Shaping a minibinder against an IrrE N-terminal-like protein

The target is an IrrE N-terminal-like domain-containing protein from Bombilactobacillus bombi, possibly one domain of a longer chain.

Target sequence: MTYLLNLAFDNGIAVKIERVHSHTPSAANVKQKRIFINSNWYRPEGIIFQLAHELGHIFCKHGDLDVVYFSPSKRGIELEANRYAIKLLLPFYLDGKEPYYVNVDQFMDCFSIPTHLEKIVEQEIRKKIREI

Our 93-residue starting minibinder: MSPEEKLERVAKKLLAKAKTEEDKEELKAAIKEMREFFKEYGEYFRKNPEKVAEILIQMLAIVAAFAEKEEVKRIVEKVIEELEKEEEEAKAQ

The predicted pose of the binder on its target:
């Protein structure tokens, strides 16, 4: 959590985390670099992954309009934001670990990454190990 | 009233209060994103019609918090107040 909040601060991104109705969406304003996180979202995602996802929208410049982008609303854009979120979290997980002992399930459990993203997580881990 | 009809009634309230084209354009962009969400989550709202107003008010609060123009913020906050009064009156019946 501290790493992502520092990343947001260093990039001029304001983050607000609140508990509202379980089906009220999180949101980002890409132009103003502002993020709202619903900590009570009904899906099992942890707050850490939710924040990484919304950062993904800003860094990928989803929603060029200057008002609000409610998540999740567009399947293709949501998938790109999820891939970016995994890429943001992976170095933080790998810090101090040997590459061959990286466990996909452990990484996903650590950050409450939705299980349907397992294939994307495997792809990103494979790419990262190849960098070594 | 269907969730989509309730959203469109709110959209009409918002746009009717806008005095400039700049304010209307900001509101239209927010309304478009709310429509996208209602389209994606329409099944939940149809199964839980009693929850629609609360969720809509919370989404409008986010729009007000993100509003670039002070007048847009004021318009959204006024519509939230109107919806809150309507929900209180509905519960009294």
């Amino acid at each position: 959590m501290t790493y992502l909040l520092n990343l947001a601060f260093d990039n001029g991104i304001a983050v607000k985390i609140e508990r509202v109705h379980s089906h009220t969406p999180s949101a980002a304003n890409v132009k103003q670099k502002r993020i709202f996180i619903n900590s009570n979202w009904y899906r099992p995602e942890g707050i850490i992954f939710q924040l990484a996802h919304e950062l993904g929208h800003i860094f990928c410049k989803h929603g060029d309009l200057d008002v609000v982008y409610f998540s999740p609303s567009k399947r293709g854009i949501e998938l790109e934001a999820n891939r970016y979120a995994i890429k943001l979290l992976l170095p933080f997980y790998l810090d101090g670990k040997e590459p061959y002992y990286v466990n996909v399930d452990q990484f996903m459990d650590c950050f409450s990454i939705p299980t349907h993203l397992e294939k994307i997580v495997e792809q990103e881990i494979r790419k990262k190990i190849r960098e070594i | 009233m269907s969730p989509e009809e309730k959203l469109e009634r709110v959209a009409k309230k918002l746009l009717a209060k806008a005095k400039t084209e700049e304010d209307k354009e900001e509101l239209k962009a927010a309304i478009k994103e709310m429509r996208e969400f209602f389209k994606e989550y329409g099944e939940y709202f149809r199964k839980n019609p009693e929850k629609v107003a609360e969720i809509l008010i919370q989404m409008l609060a986010i729009v007000a918090a993100f509003a670039e123009k002070e007048e847009v913020k004021r318009i959204v906050e006024k519509v939230i107040e109107e919806l809150e009064k309507e929900e209180e009156e509905a519960k009294a019946q």

The site is mostly strands and loops. The target's strands supply K16, A27 to N29 and R34 to F36, its loops supply much of V20 to P25 and L65 to S73, and a helix adds E78. The binder faces them with its second and third helices.

Every structure here, and every verdict on binding, is computed rather than measured. Each trial makes swaps in the binder and is compared with the parent, the best design so far.

Problem 1. Do I to L at position 55, A to D at 65, F to Y at 66 and A to E at 67 weaken the interaction?

Solution. Yes, the prediction is much weaker, with no reliable pose. The parent's F66 lies against the target's strands, including A27 to N29. An added hydroxyl may fit poorly there, and the new acids may repel the target's D66, but we cannot separate these effects.

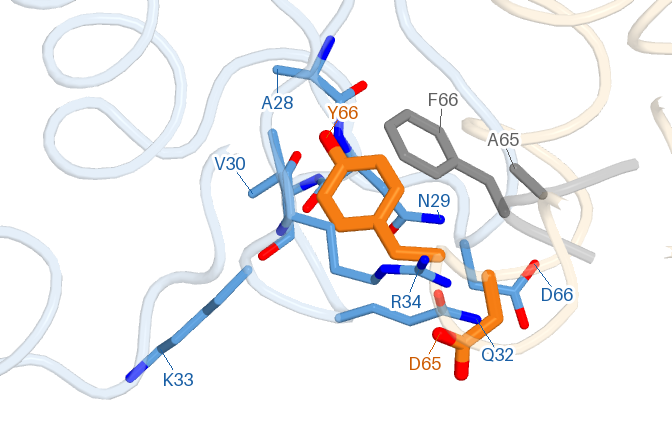
F to Y at 66 and A to D at 65, overlaid on the parent's pose near target N29 and R34, with old side chains gray, new ones orange and target residues blue. Here and below, any dashes link polar atoms that lie close in one sampled model; the text counts only contacts that most of the models share.

Problem 2. Do Q to E at position 58, M to L at 59 and I to Q at 62 leave binding unchanged?

Solution. No, predicted binding drops sharply, and the binder cannot be placed with confidence. The parent's Q58 hydrogen-bonds to target T24 and the H21 backbone, and glutamate cannot donate as an amide does. Glutamine at 62 also brings polarity where isoleucine meets target F36 and F70.

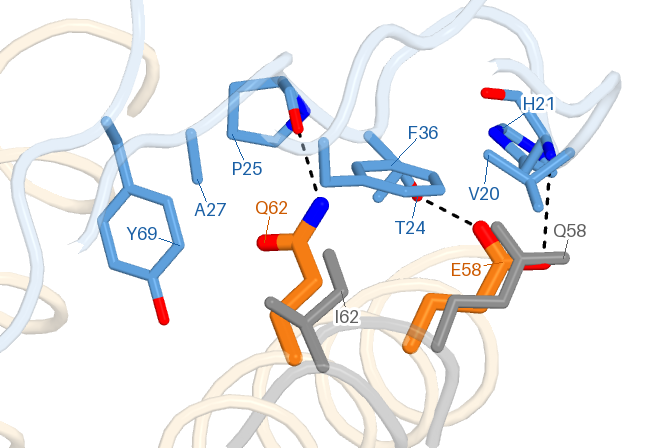
I to Q at 62 and Q to E at 58, with target H21, T24 and F36.

Problem 3. True or false: M to L at position 34, Y to R at 41, Y to F at 44 and I to S at 55 change binding very little.

Solution. False; modelled binding deteriorates badly, leaving no trustworthy pose. All four parent residues touch the target, and serine offers far less surface than I55 does to target H21, H23 and T24. The cause remains unresolved.

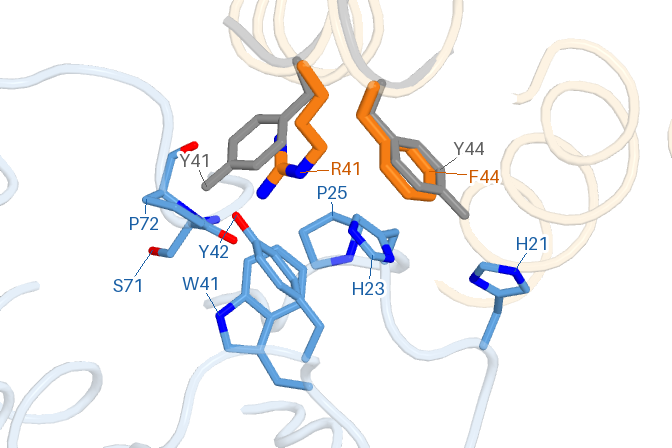
Y to R at 41 and Y to F at 44, overlaid on the parent's pose beside target H23, W41 and Y42.

Problem 4. Is the variant with Y to N at position 41 and K to Q at 51 predicted to improve on the parent?

Solution. Yes, an improvement, and it becomes the parent. Binder K51 only grazes target H21, whereas Q51 hydrogen-bonds to it, a natural pairing of amide and imidazole. N41 gives up most of the tyrosine's contact with target W41, Y42 and P72, while binder F37 picks up P72. That tyrosine appears dispensable, though either swap could supply the gain.

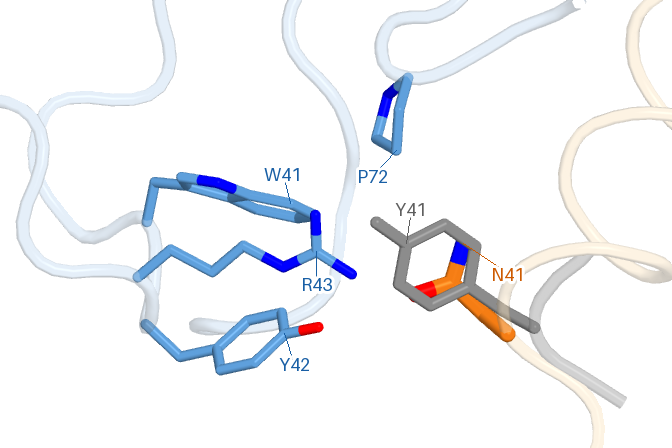
Y to N at 41, with target W41, Y42 and P72.

Problem 5. Do E to K at position 36, Y to F at 44, Q to N at 58 and E to S at 68 weaken the interaction?

Solution. No, the predicted interaction tightens, and we carry all four forward. Binder K36 forms a salt bridge with target E78. S68 trades a salt bridge to target K31 and an acid-acid approach to target D66 for a hydrogen bond with D66. The shorter N58 keeps the bond to target T24 but loses H21, and F44 retains target H23. Better charge matching plausibly helps.

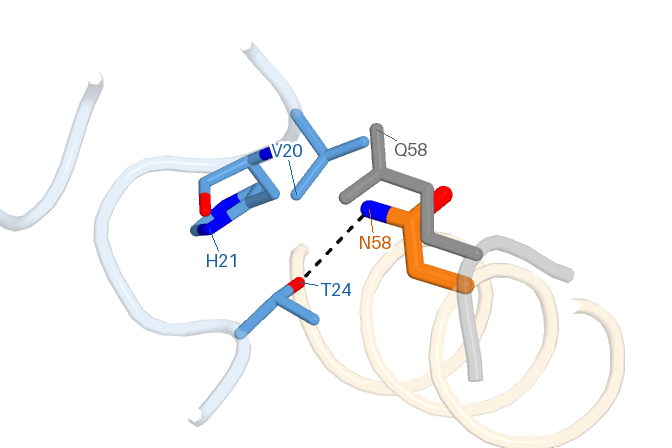
Q to N at 58, with target V20, H21 and T24.

Problem 6. Do N to H at position 58 and F to V at 66 leave binding unchanged?

Solution. No, computed binding falls steeply, and no dependable pose emerges. Valine probably cannot cover the strand surface that the parent's F66 does, and histidine may be too bulky where N58 bonds to target T24.

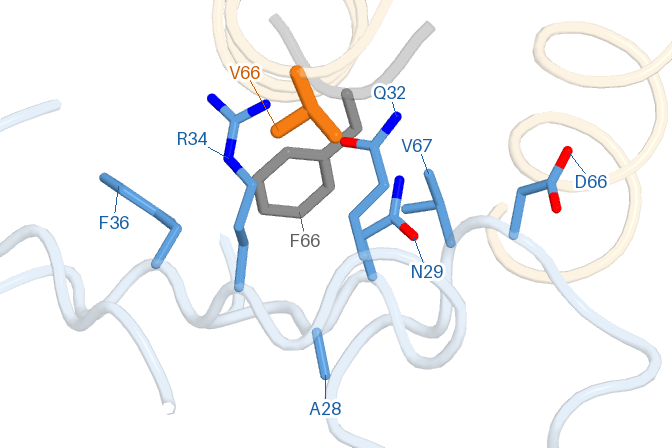
F to V at 66, with target A28, N29, R34 and V67.

Problem 7. True or false: E to M at position 33, F to Y at 44 and M to L at 59 change binding very little.

Solution. False; predicted binding deteriorates greatly. Binder M33 adds contact with target V67, and Y44 hydrogen-bonds to target H23. But L59 keeps only target P25, losing methionine's packing and backbone hydrogen bond with Y69. Binder M34 loses Y69 too, and E26 its contact with target D66. Those losses may outweigh the additions.

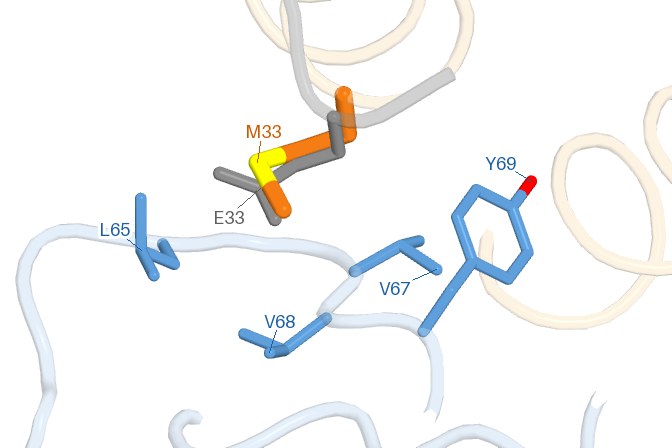
E to M at 33, with target V67, V68 and Y69.

Problem 8. Is the variant with E to D at position 26, E to L at 40, E to A at 54 and A to G at 67 predicted to improve on the parent?

Solution. No, a long step backward, with its placement uncertain. Leucine's side chain cannot reproduce the hydrogen bond from binder E40 to target S71, and alanine has less reach than E54 toward target H21. Either might matter.

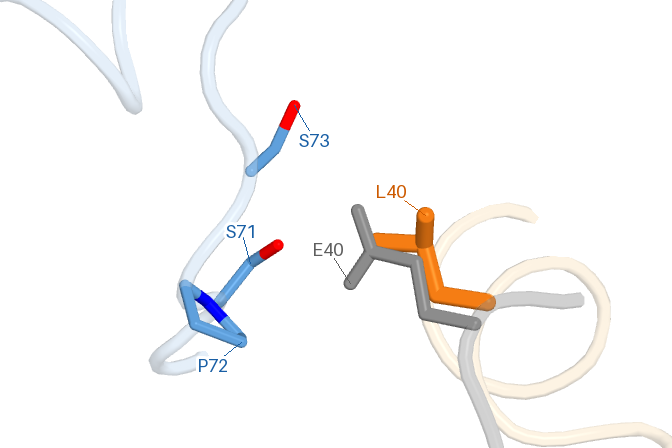
E to L at 40, with target S71, P72 and S73.

Problem 9. Do I to E at position 55, F to M at 66 and S to N at 68 weaken the interaction?

Solution. Yes, severely in the prediction, which settles on no convincing pose. Glutamate puts charge where binder I55 rests on target H21. Methionine is nonpolar but lacks the flat ring that F66 presents to the target's strands.

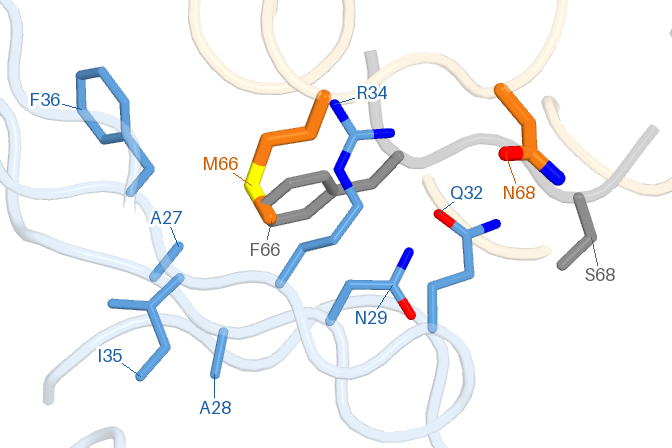
F to M at 66 and S to N at 68, with target N29, Q32 and R34.

Problem 10. Do E to G at position 40 and I to M at 55 leave binding unchanged?

Solution. No, expected binding goes far down, and the pose is unreliable. Glycine removes the side chain that bonds to target S71 and may loosen the binder's helix. Methionine may also fit target H21 less well than isoleucine.

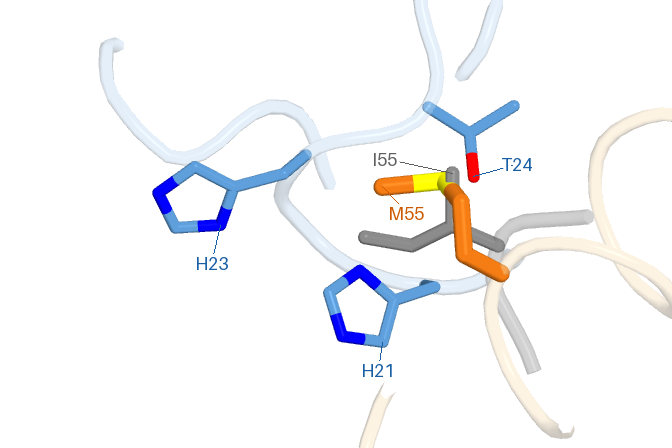
I to M at 55, with target H21, H23 and T24.

Problem 11. True or false: E to W at position 33, M to D at 34 and N to V at 58 change binding very little.

Solution. False; modelled binding deteriorates markedly, without a credible pose. The parent's E33 and M34 both touch target Y69, which would now face a bulky ring and a short acid. Valine's side chain also cannot hydrogen-bond to target T24.

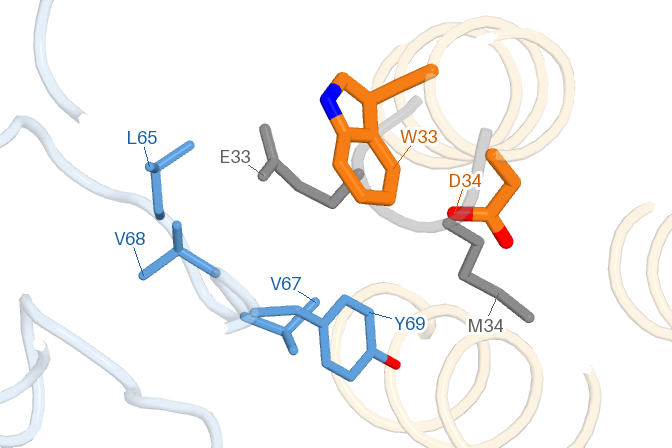
E to W at 33 and M to D at 34, overlaid on the parent's pose near target V68 and Y69.

Problem 12. Is the variant with M to I at position 34, N to V at 58 and F to Y at 66 predicted to improve on the parent?

Solution. No, it is much worse, and cannot be confidently positioned. Binder position 34 stays nonpolar this time, but valine at 58 and tyrosine at 66 each reappear from an earlier loss. That makes them suspects without isolating either.

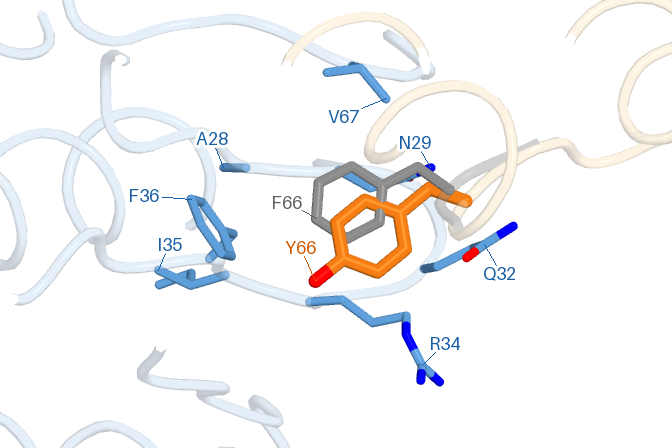
F to Y at 66, with target A28, N29, R34 and I35.

Problem 13. Do E to D at position 26, E to D at 40, A to V at 65 and F to L at 66 weaken the interaction?

Solution. Yes, the predicted weakening is large. Yet binder D40 still bonds to target S71, V65 to R34 and L66 to N29, the last two through the backbone. L66 exchanges packing on target N29 for F36, binder D26 loses packing on target D66, and binder I62 loses target Y69. These modest shifts do not readily explain so large a drop.

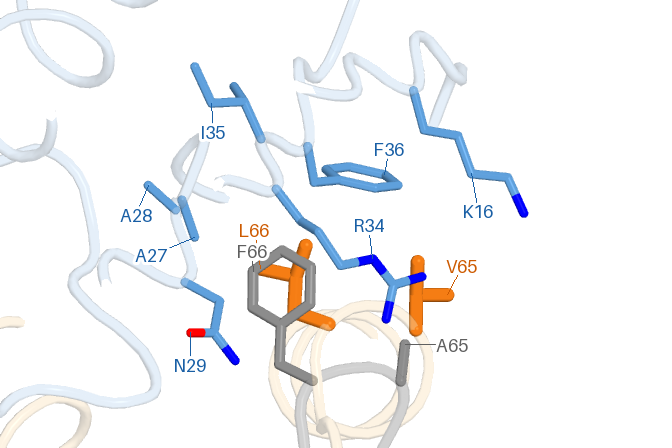
F to L at 66 and A to V at 65, with target N29, R34 and F36.

Problem 14. Do E to S at position 26, E to R at 33, N to Y at 58 and I to Q at 62 leave binding unchanged?

Solution. No, computed binding goes down heavily, with no secure pose. Tyrosine may crowd target V20 and T24, where the binder's small N58 sits. Glutamine may poorly replace I62 against the target's aromatic F36 and Y69.

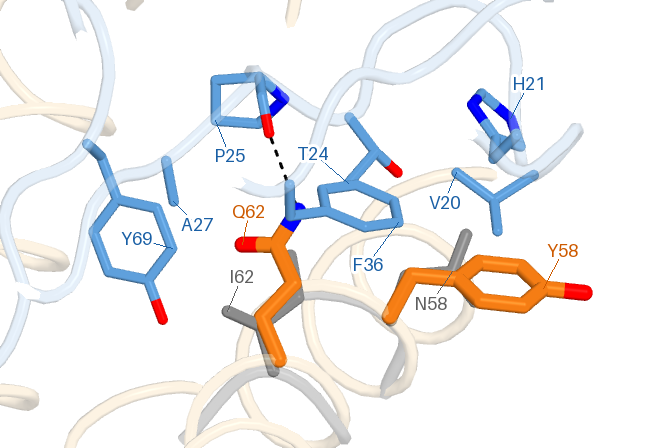
I to Q at 62 and N to Y at 58, with target V20, T24, F36 and Y69.

Problem 15. True or false: F to L at position 37, E to Y at 40, M to A at 59 and F to D at 66 change binding very little.

Solution. False; predicted binding deteriorates drastically, and the placement is doubtful. Both binder side chains resting on target P25, at 37 and 59, shrink. Aspartate at 66 brings charge to a largely nonpolar patch, a likely further cost.

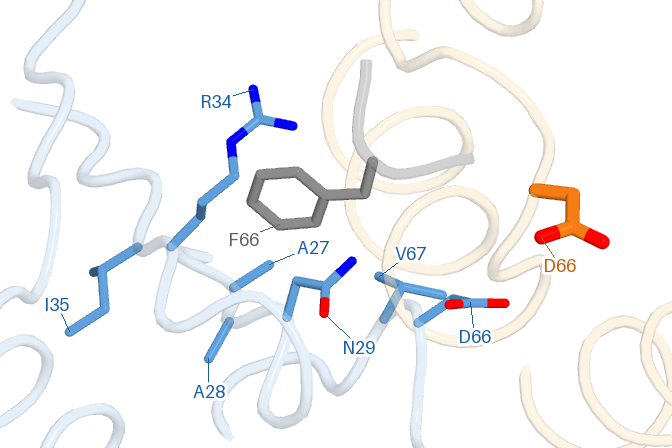
F to D at 66, overlaid on the parent's pose with target A27, A28 and I35.

Problem 16. Is the variant with E to W at position 26 and M to F at 59 predicted to improve on the parent?

Solution. No, a large step backward. Binder W26 replaces an acid near target D66, bonds to that residue's backbone and touches target V68. But F59 contacts target F70 in place of Y69, binder M34 loses Y69, and the salt bridge from binder K36 to target E78 disappears. The larger rings seem to rearrange the interface at a net cost.

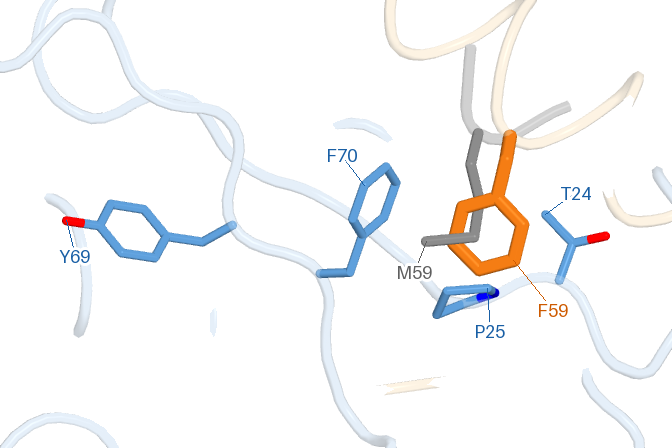
M to F at 59, with target P25, Y69 and F70.

Problem 17. Do E to R at position 54, I to Q at 62 and S to N at 68 weaken the interaction?

Solution. Yes, the predicted interaction weakens. Binder R54 still touches target H21, and N68 bonds to target Q32 as well as D66. However, Q62 keeps target F36 but loses Y69, and binder F66 loses target I35 while gaining a backbone bond to Q32. Extra hydrogen bonds apparently do not repay lost packing.

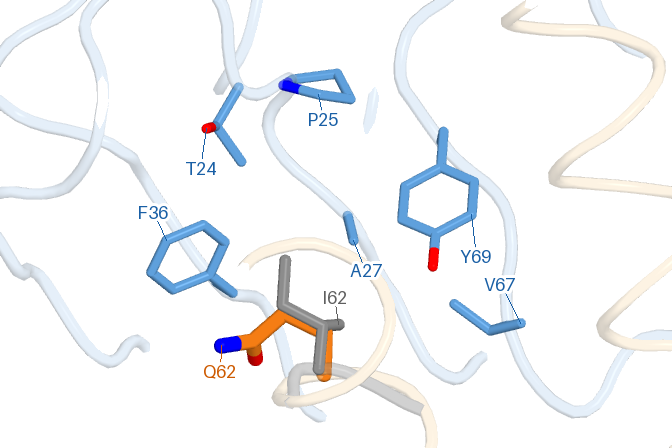
I to Q at 62, with target F36 and Y69.

Problem 18. Do E to Q at position 33, F to L at 45 and A to M at 65 leave binding unchanged?

Solution. No, predicted binding goes up, and we keep all three. Binder Q33 gives up target V68 but holds Y69, and removes a negative charge near target E78. M65 retains the backbone bond to target R34 and reaches K16 and F36, which alanine does not. Binder N58 gains a bond to the target's H21 backbone, and F66 adds F36. Binder position 45 has no steady target contact either way. Less repulsion and more packing plausibly share the credit.

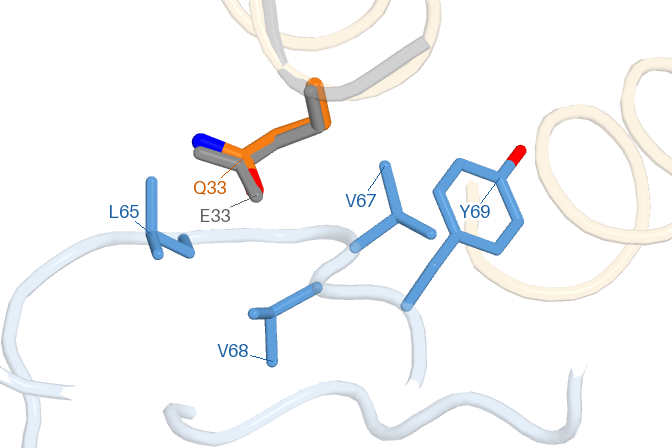
E to Q at 33, with target V68 and Y69.

This last variant is the best overall, combining trials 4, 5 and 18. It is predicted to bind far better than the start, with a confidently modelled interface.

Final sequence: MSPEEKLERVAKKLLAKAKTEEDKEELKAAIKQMRKFFKENGEFLRKNPEQVAEILINMLAIVAMFASKEEVKRIVEKVIEELEKEEEEAKAQ

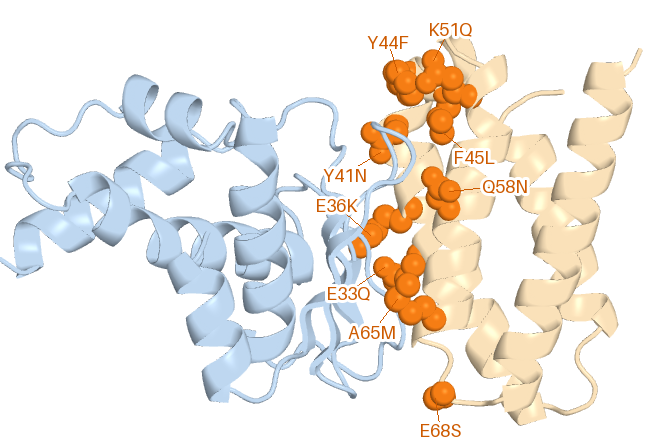
The final complex, with the target pale blue, the binder pale orange and side chains that differ from the start as orange spheres.

What does this target want? Because the swaps come in groups, each preference is an inference. The predictions favor a nonpolar center on the binder: F66 on the target's strands, M65 against K16 and F36, I62 against F36 and Y69, and M59 against P25 and Y69. Binder M34 adds to the cover on target Y69, and F37 to that on P25.

Around this center, they favor matched polar groups. Binder Q51 and N58 offer amides to target H21 and T24, with binder I55 packing alongside, and binder E40 bonds to target S71. Near the target's acids, they favor lysine at binder position 36 and neutral residues at 33 and 68.

They disfavor replacing the binder's F66, M59 or I55, making position 62 polar, or putting a ring, an acid or valine at 58. Above all, they discourage gaining contacts at the edge while giving up the hold on target Y69.